# Binding an aromatic surface among charges: a minibinder for a DUF5063 protein

A surface that mixes exposed hydrophobic side chains with charges of both signs poses a double problem: a partner must cover the nonpolar parts without stranding the polar groups beside them. The site studied here, on a DUF5063 domain-containing protein from Balneolaceae, was of this kind.

Target sequence: MLIPFMNIQTEINNFLDLVLERDSKLEKLSDLISALDKLAISTHQIEFEFDDKDYLDNSTFEYSEIRKKVENRFPDLGLYNIVRDVCDKVGDTQICTGDAIDDITDITLDLLNIRWRFENTSTNDALWNYELLFRTHWGRHLRNLQLYLHDLYL

Starting 85-residue minibinder: MLYLRVIVDDGENIYEYLIPFKTEEDLKQFIKAVKRVAKHLNKDATVKLIDNIIEVENAEDLDEVFDKIIRFSNGELESFKPRKR

Structure prediction before any mutation:
Amino acid sequence: MLIPFMNIQTEINNFLDLVLERDSKLEKLSDLISALDKLAISTHQIEFEFDDKDYLDNSTFEYSEIRKKVENRFPDLGLYNIVRDVCDKVGDTQICTGDAIDDITDITLDLLNIRWRFENTSTNDALWNYELLFRTHWGRHLRNLQLYLHDLYL
Amino acid sequence: MLYLRVIVDDGENIYEYLIPFKTEEDLKQFIKAVKRVAKHLNKDATVKLIDNIIEVENAEDLDEVFDKIIRFSNGELESFKPRKR
């Protein structure tokens, strides 16, 4: 069976368009919440065969340039409290500062590089990176951001 | 069973892992994942493969996600041996 209701590349493109291209005034926060939910759901659709070829990396995307676009797009988002570790030892936690603009920027950078891989390496390589970086990088940003937006949006 | 020794030095402590893998593909996946994440999360991190030992230097924050990389690659943690620098 093929992917029945979610297309990973479509959800990546929708998120990137929302953050980088769309200048819609309407319901920016609601659109962001929806796009994040769809990205998270799409991670349950990942299937690949490991592609062990060595590919060159794309190095053309710069954090500072993307962060400026995100700040302009979502000027009302800010800093919030997060816990460093979610563990089974209740009470043994550190409180850190989350940065919603950083969260969006980090997710965006990961997705830009993954989209580049869909276009320039292989589908398997792109999907491998999508899952790996979800587990190790952009996924934590997504979940922290979702909780922040939940409290903000209520 | 294939075994890989991984040494992570975050500037304050040295962490040592002995990681078994059932297949060569799982081992290759782990090696690729460590290199990808180290480069992606910490530009100062250096990944070296010497005599079948992966050394990762200046890997601040990488040790926090290392268990996730092990599980992603179908490895299991055999030991953890933190040492002072």

All structures and changes in binding were computed, not measured in the laboratory. Each variant was built on the best design so far, the baseline, and compared with it.

## Around the target's W128 and L132

The first swap was F72V, in the binder's second helix, where phenylalanine lay against the target's W128, E131, L132 and R135. The variant was likely a much poorer binder than the baseline. Valine only grazed L132 and R135, the binder shifted, and its Q29 lost hold of W128. A short branched side chain probably could not span the surface that the ring had covered.

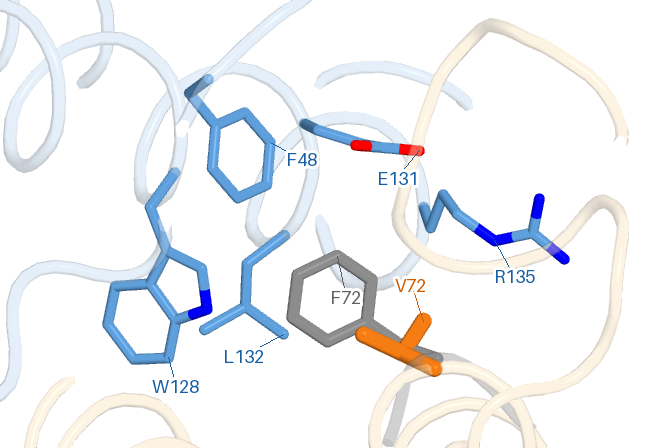
F72V beside the target's W128, E131, L132 and R135, with the old side chain gray, the new one orange and target residues blue. Here and below, any dashes link polar atoms that lie close in one sampled model; the description keeps to bonds found in a majority of the models.

In the binder's first helix, K32Q replaced a lysine that rested on the target's F50 and W128, hydrogen-bonded to the backbone of D51 and K53, and formed a salt bridge with D125. With this swap, predicted affinity was far lower. Glutamine kept the aromatic contacts but none of the polar ones, suggesting that the charged tip mattered.

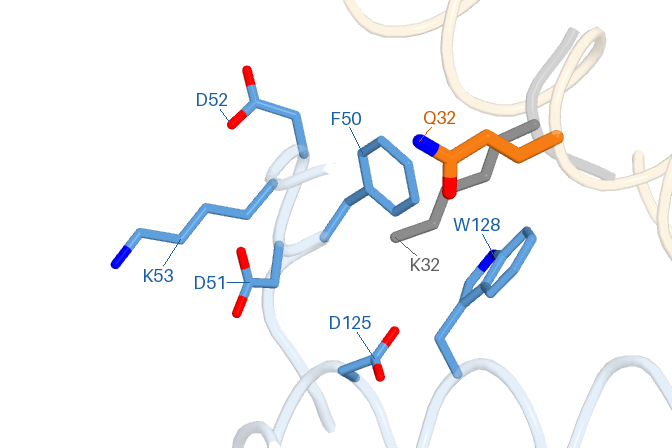
K32Q with the target's F50, D51, K53, D125 and W128.

Next, F72E was examined, putting a carboxylate in place of the ring beside the target's W128 and L132. Modelled binding was greatly diminished. No reliable pose emerged; a charge was presumably ill suited to this largely nonpolar patch.

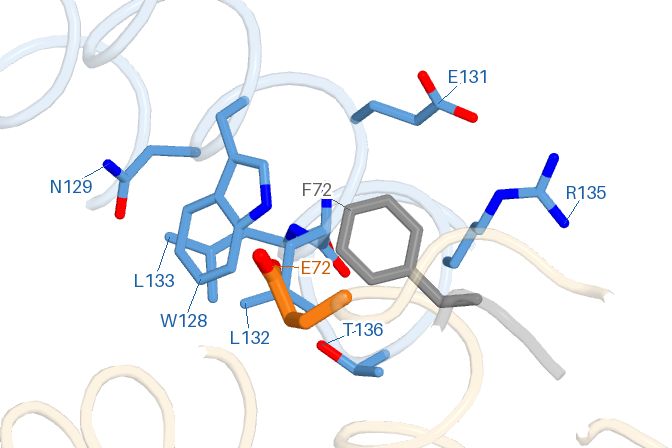
F72E laid onto the earlier design's pose, near the target's W128, E131, L132 and R135.

F72M exchanged the same ring for a flexible hydrophobic chain. Relative to the baseline, it sharply weakened the predicted association. Methionine found no lasting contact and the binder moved, its E25 leaving the target's F50. Hydrophobicity alone was apparently no substitute for a broad, flat ring.

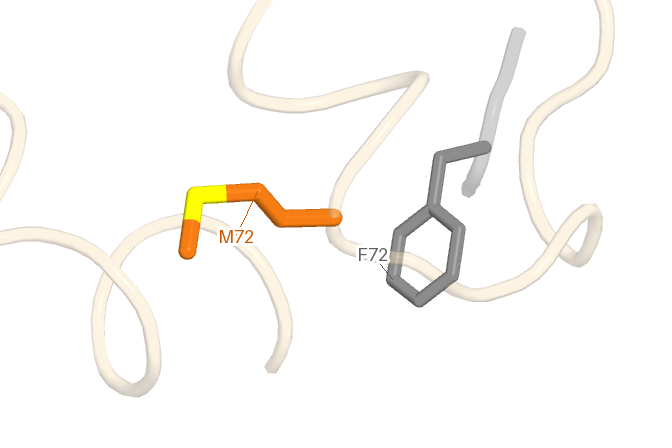
F72M, with the old binder laid onto the new pose and no target residue close enough to draw.

A33Y enlarged a first-helix alanine that sat against the target's W128 and L132. The variant was predicted to bind far less strongly. It could not be docked with confidence, plausibly because tyrosine had no room where a methyl group had fitted.

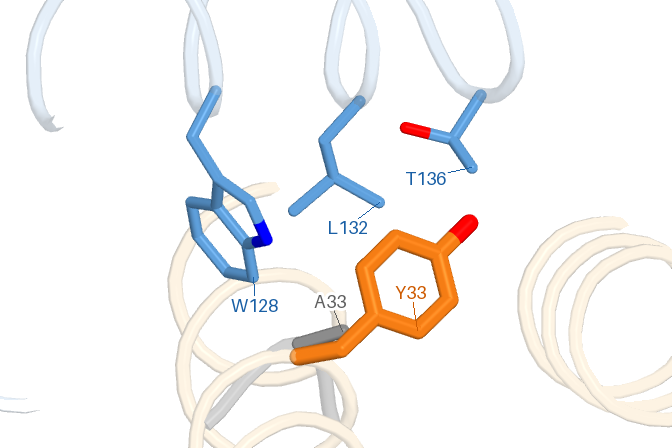
A33Y laid onto the earlier design's pose, near the target's W128, L132 and T136.

## The target's R117 and T136

R36E/E78L combined two swaps. The binder's R36, in the first helix, paired with the target's D57, hydrogen-bonded to N129 and touched L132, but lay near the like charge of R117; E78, on a strand, had no regular target contact. The pair yielded a binder expected to grip more firmly, and it became the baseline.

E36 formed a salt bridge with R117 and lay along W128 and L132, while the binder's F72 also reached the target's F48. L78 stayed clear of the target. Turning repulsion into attraction was a plausible explanation, although neither swap was tested alone.

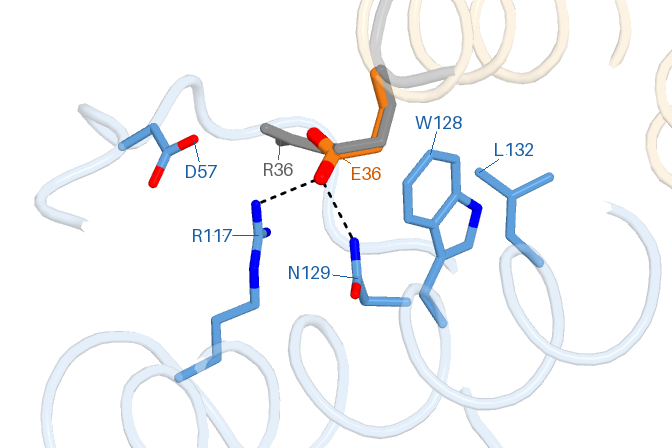
R36E with the target's D57, R117, W128, N129 and L132.

V65G removed a second-helix side chain that leaned on the target's T136. This was likely a much poorer binder than the baseline. Glycine scarcely reached T136, and the binder's F72 lost F48. Valine may have supplied a close fit, and glycine also tends to loosen helices.

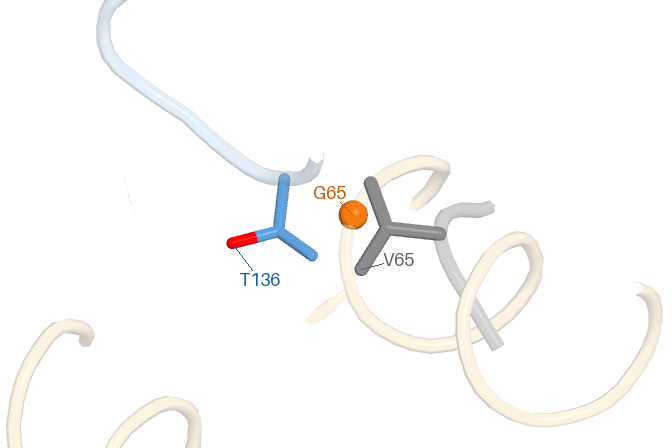
V65G beside the target's T136.

## The first helix along the target's F50 and W128

Q29K replaced a binder glutamine that touched the target's F50 and W128 and hydrogen-bonded to the latter. Once lysine was in place, computed affinity fell steeply. Of those contacts, only F50 remained. Lysine cannot accept a hydrogen bond as an amide can, which may explain the loss of W128.

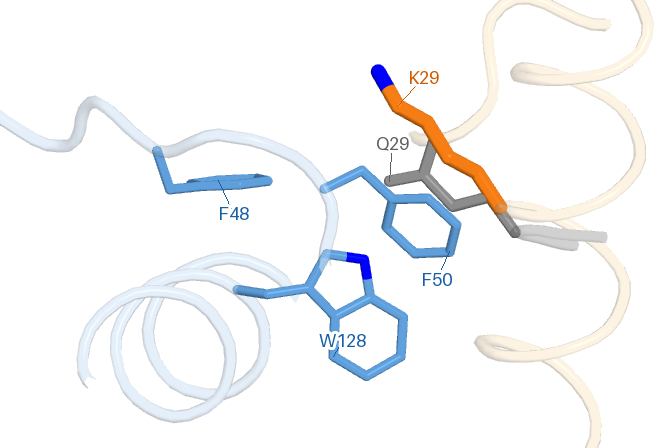
Q29K with the target's F48, F50 and W128.

A33V tested a modest enlargement of the alanine facing the target's W128 and L132. Predicted binding was greatly diminished. Valine kept both neighbours, but the binder's E25, Q29 and V37 lost their packing with F50, W128 and T136, respectively, as though the added bulk had propped the helix away.

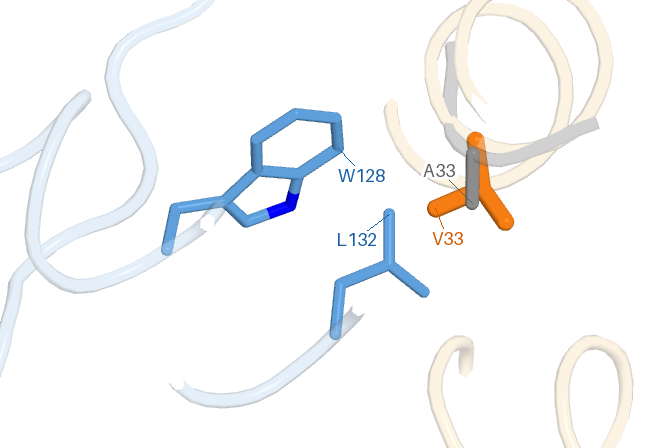
A33V against the target's W128 and L132.

K32S/K68L changed two binder lysines: K32, which engaged the target's F50, W128, D125 and loop backbone, and K68, in the second helix, which only brushed R135 and T136. Together they greatly weakened the modelled association. Leucine settled against T136, while serine kept the aromatic contacts but lost the polar ones. This echoed K32Q, though K68L may have contributed.

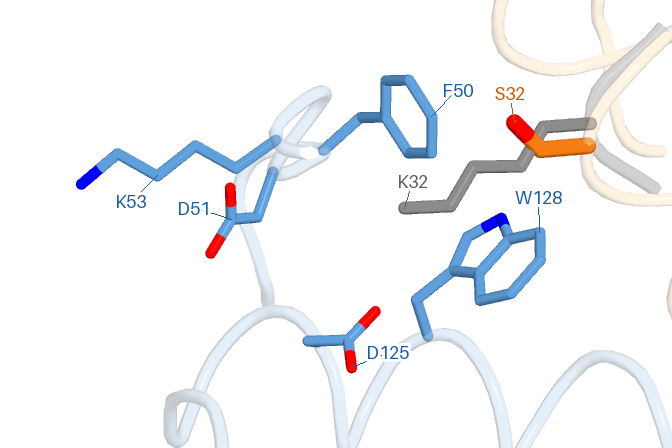
K32S with the target's F50, D51, K53, D125 and W128.

A33I placed a larger branched side chain where alanine met the target's W128 and L132. The variant was expected to bind far less strongly than the baseline. Isoleucine touched both, but the binder's K32 lost its bond to the K53 backbone and its F72 lost F48. Crowding again seemed the likely cause.

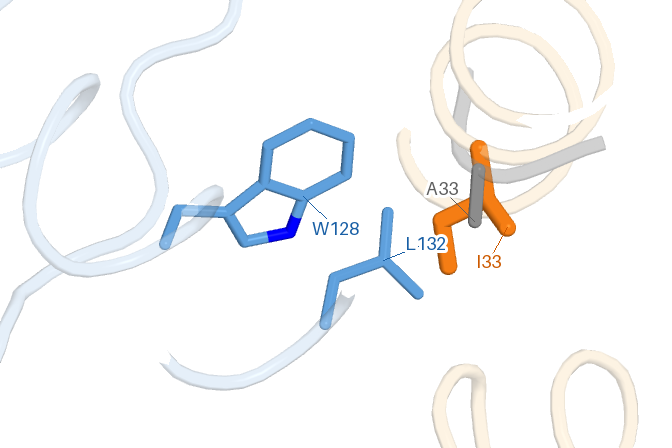
A33I against the target's W128 and L132.

## The far end of the first helix

H40V replaced a binder histidine that hydrogen-bonded to the target's D110 and H137 and nestled against L133 and H137. It yielded a firmer predicted grip and was carried forward. Valine gave up the hydrogen bonds but kept the packing. Those bonds may have done little to repay the cost of taking polar groups out of water.

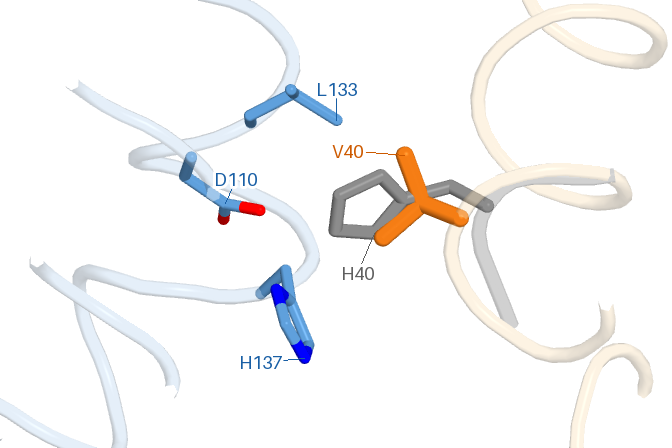
H40V with the target's D110, L133 and H137.

K43V altered a binder loop residue that made only glancing contact with the target's E62. The result was likely a much poorer binder. Valine had no persistent target contact; the binder's K39 came near the like charge of R117, and its K28 lost a salt bridge with D52. The local contacts did not explain so large a change.

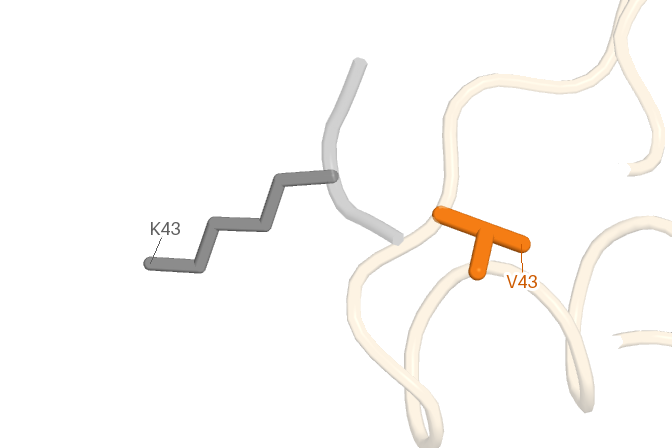
K43V, with the old binder laid onto the new pose and no target residue close enough to draw.

## Polar contacts beside the target's W128

Q29N shortened the binder amide that touched the target's F50 and hydrogen-bonded to W128. With asparagine, predicted affinity was higher, and this variant became the baseline. Both interactions persisted, although the binder's A33 lost touch with W128. The contacts offered no clear reason for the gain; a shorter side chain may lose less freedom on binding.

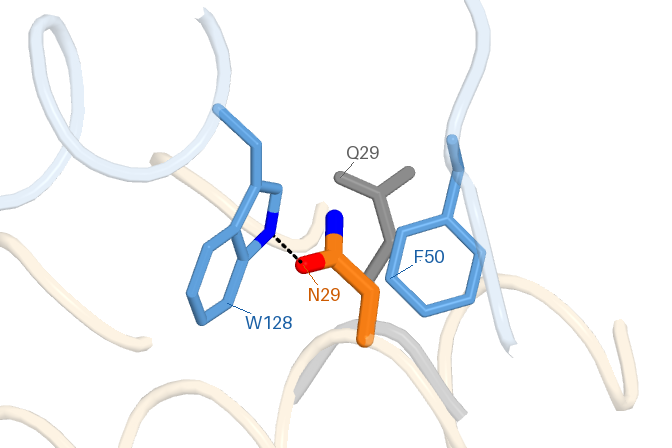
Q29N with the target's F50 and W128.

E36S/V65I was then examined. The binder's E36 paired with the target's R117, hydrogen-bonded to N129 and lay along W128 and L132; its V65 touched T136. Computed binding was greatly diminished. Serine retained only the N129 bond, isoleucine made no dependable contact, and the binder's E64 lost a salt bridge with R84. Either swap could have been responsible.

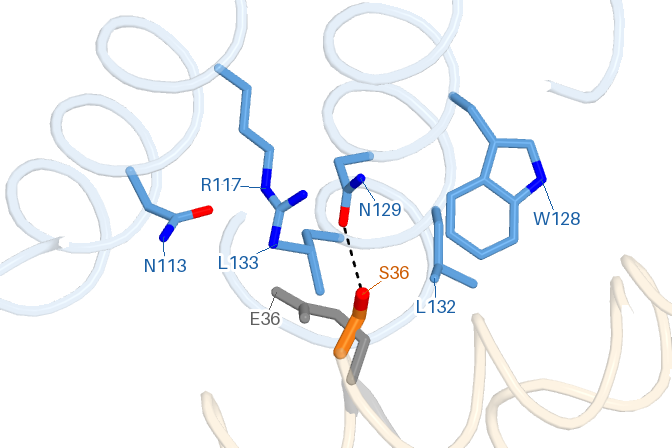
E36S with the target's R117, W128, N129 and L132.

N29K/N52D replaced the binder asparagine that met the target's F50 and W128, together with a binder loop asparagine lacking regular target contact. Relative to the baseline, the predicted association was much weaker. D52 of the binder stayed off the target, while K29 kept F50 but lost the W128 hydrogen bond. The resemblance to Q29K pointed to the lysine, without excluding an effect of N52D.

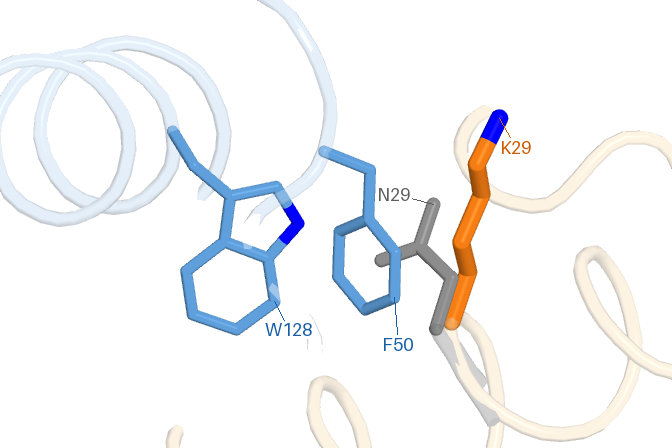
N29K with the target's F50 and W128.

## The interface as a whole

The best design carried Q29N/R36E/H40V/E78L and was predicted to bind far better than the start, with a confidently modelled interface.

Final sequence: MLYLRVIVDDGENIYEYLIPFKTEEDLKNFIKAVKEVAKVLNKDATVKLIDNIIEVENAEDLDEVFDKIIRFSNGELLSFKPRKR

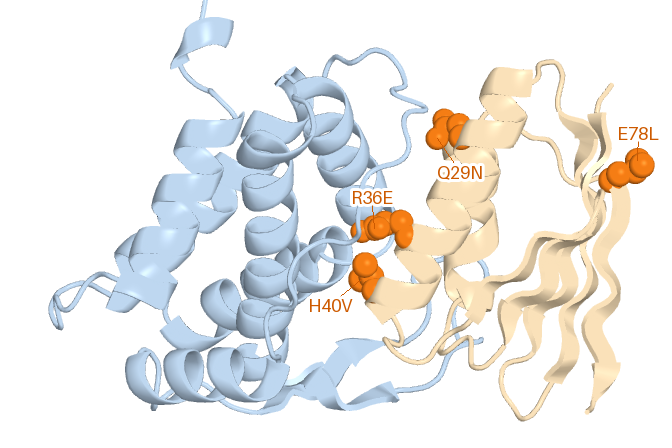
The final complex, with the target pale blue, the binder pale orange and side chains differing from the start shown as orange spheres.

The predictions favored a binder that covered the target's W128 and L132 with an aromatic ring at position 72 and a small alanine at 33. Alongside these, they favored lysine at 32 for the target's D125 and loop backbone, a short neutral amide at 29 for W128, and valines at 40 and 65 against L133/H137 and T136. Glutamate at 36, facing R117, was also preferred, though the evidence came only from paired swaps.

They disfavored added bulk at binder position 33, loss of the ring at 72 or the charge at 32, lysine at 29, glycine at 65 and, for unclear reasons, valine at 43.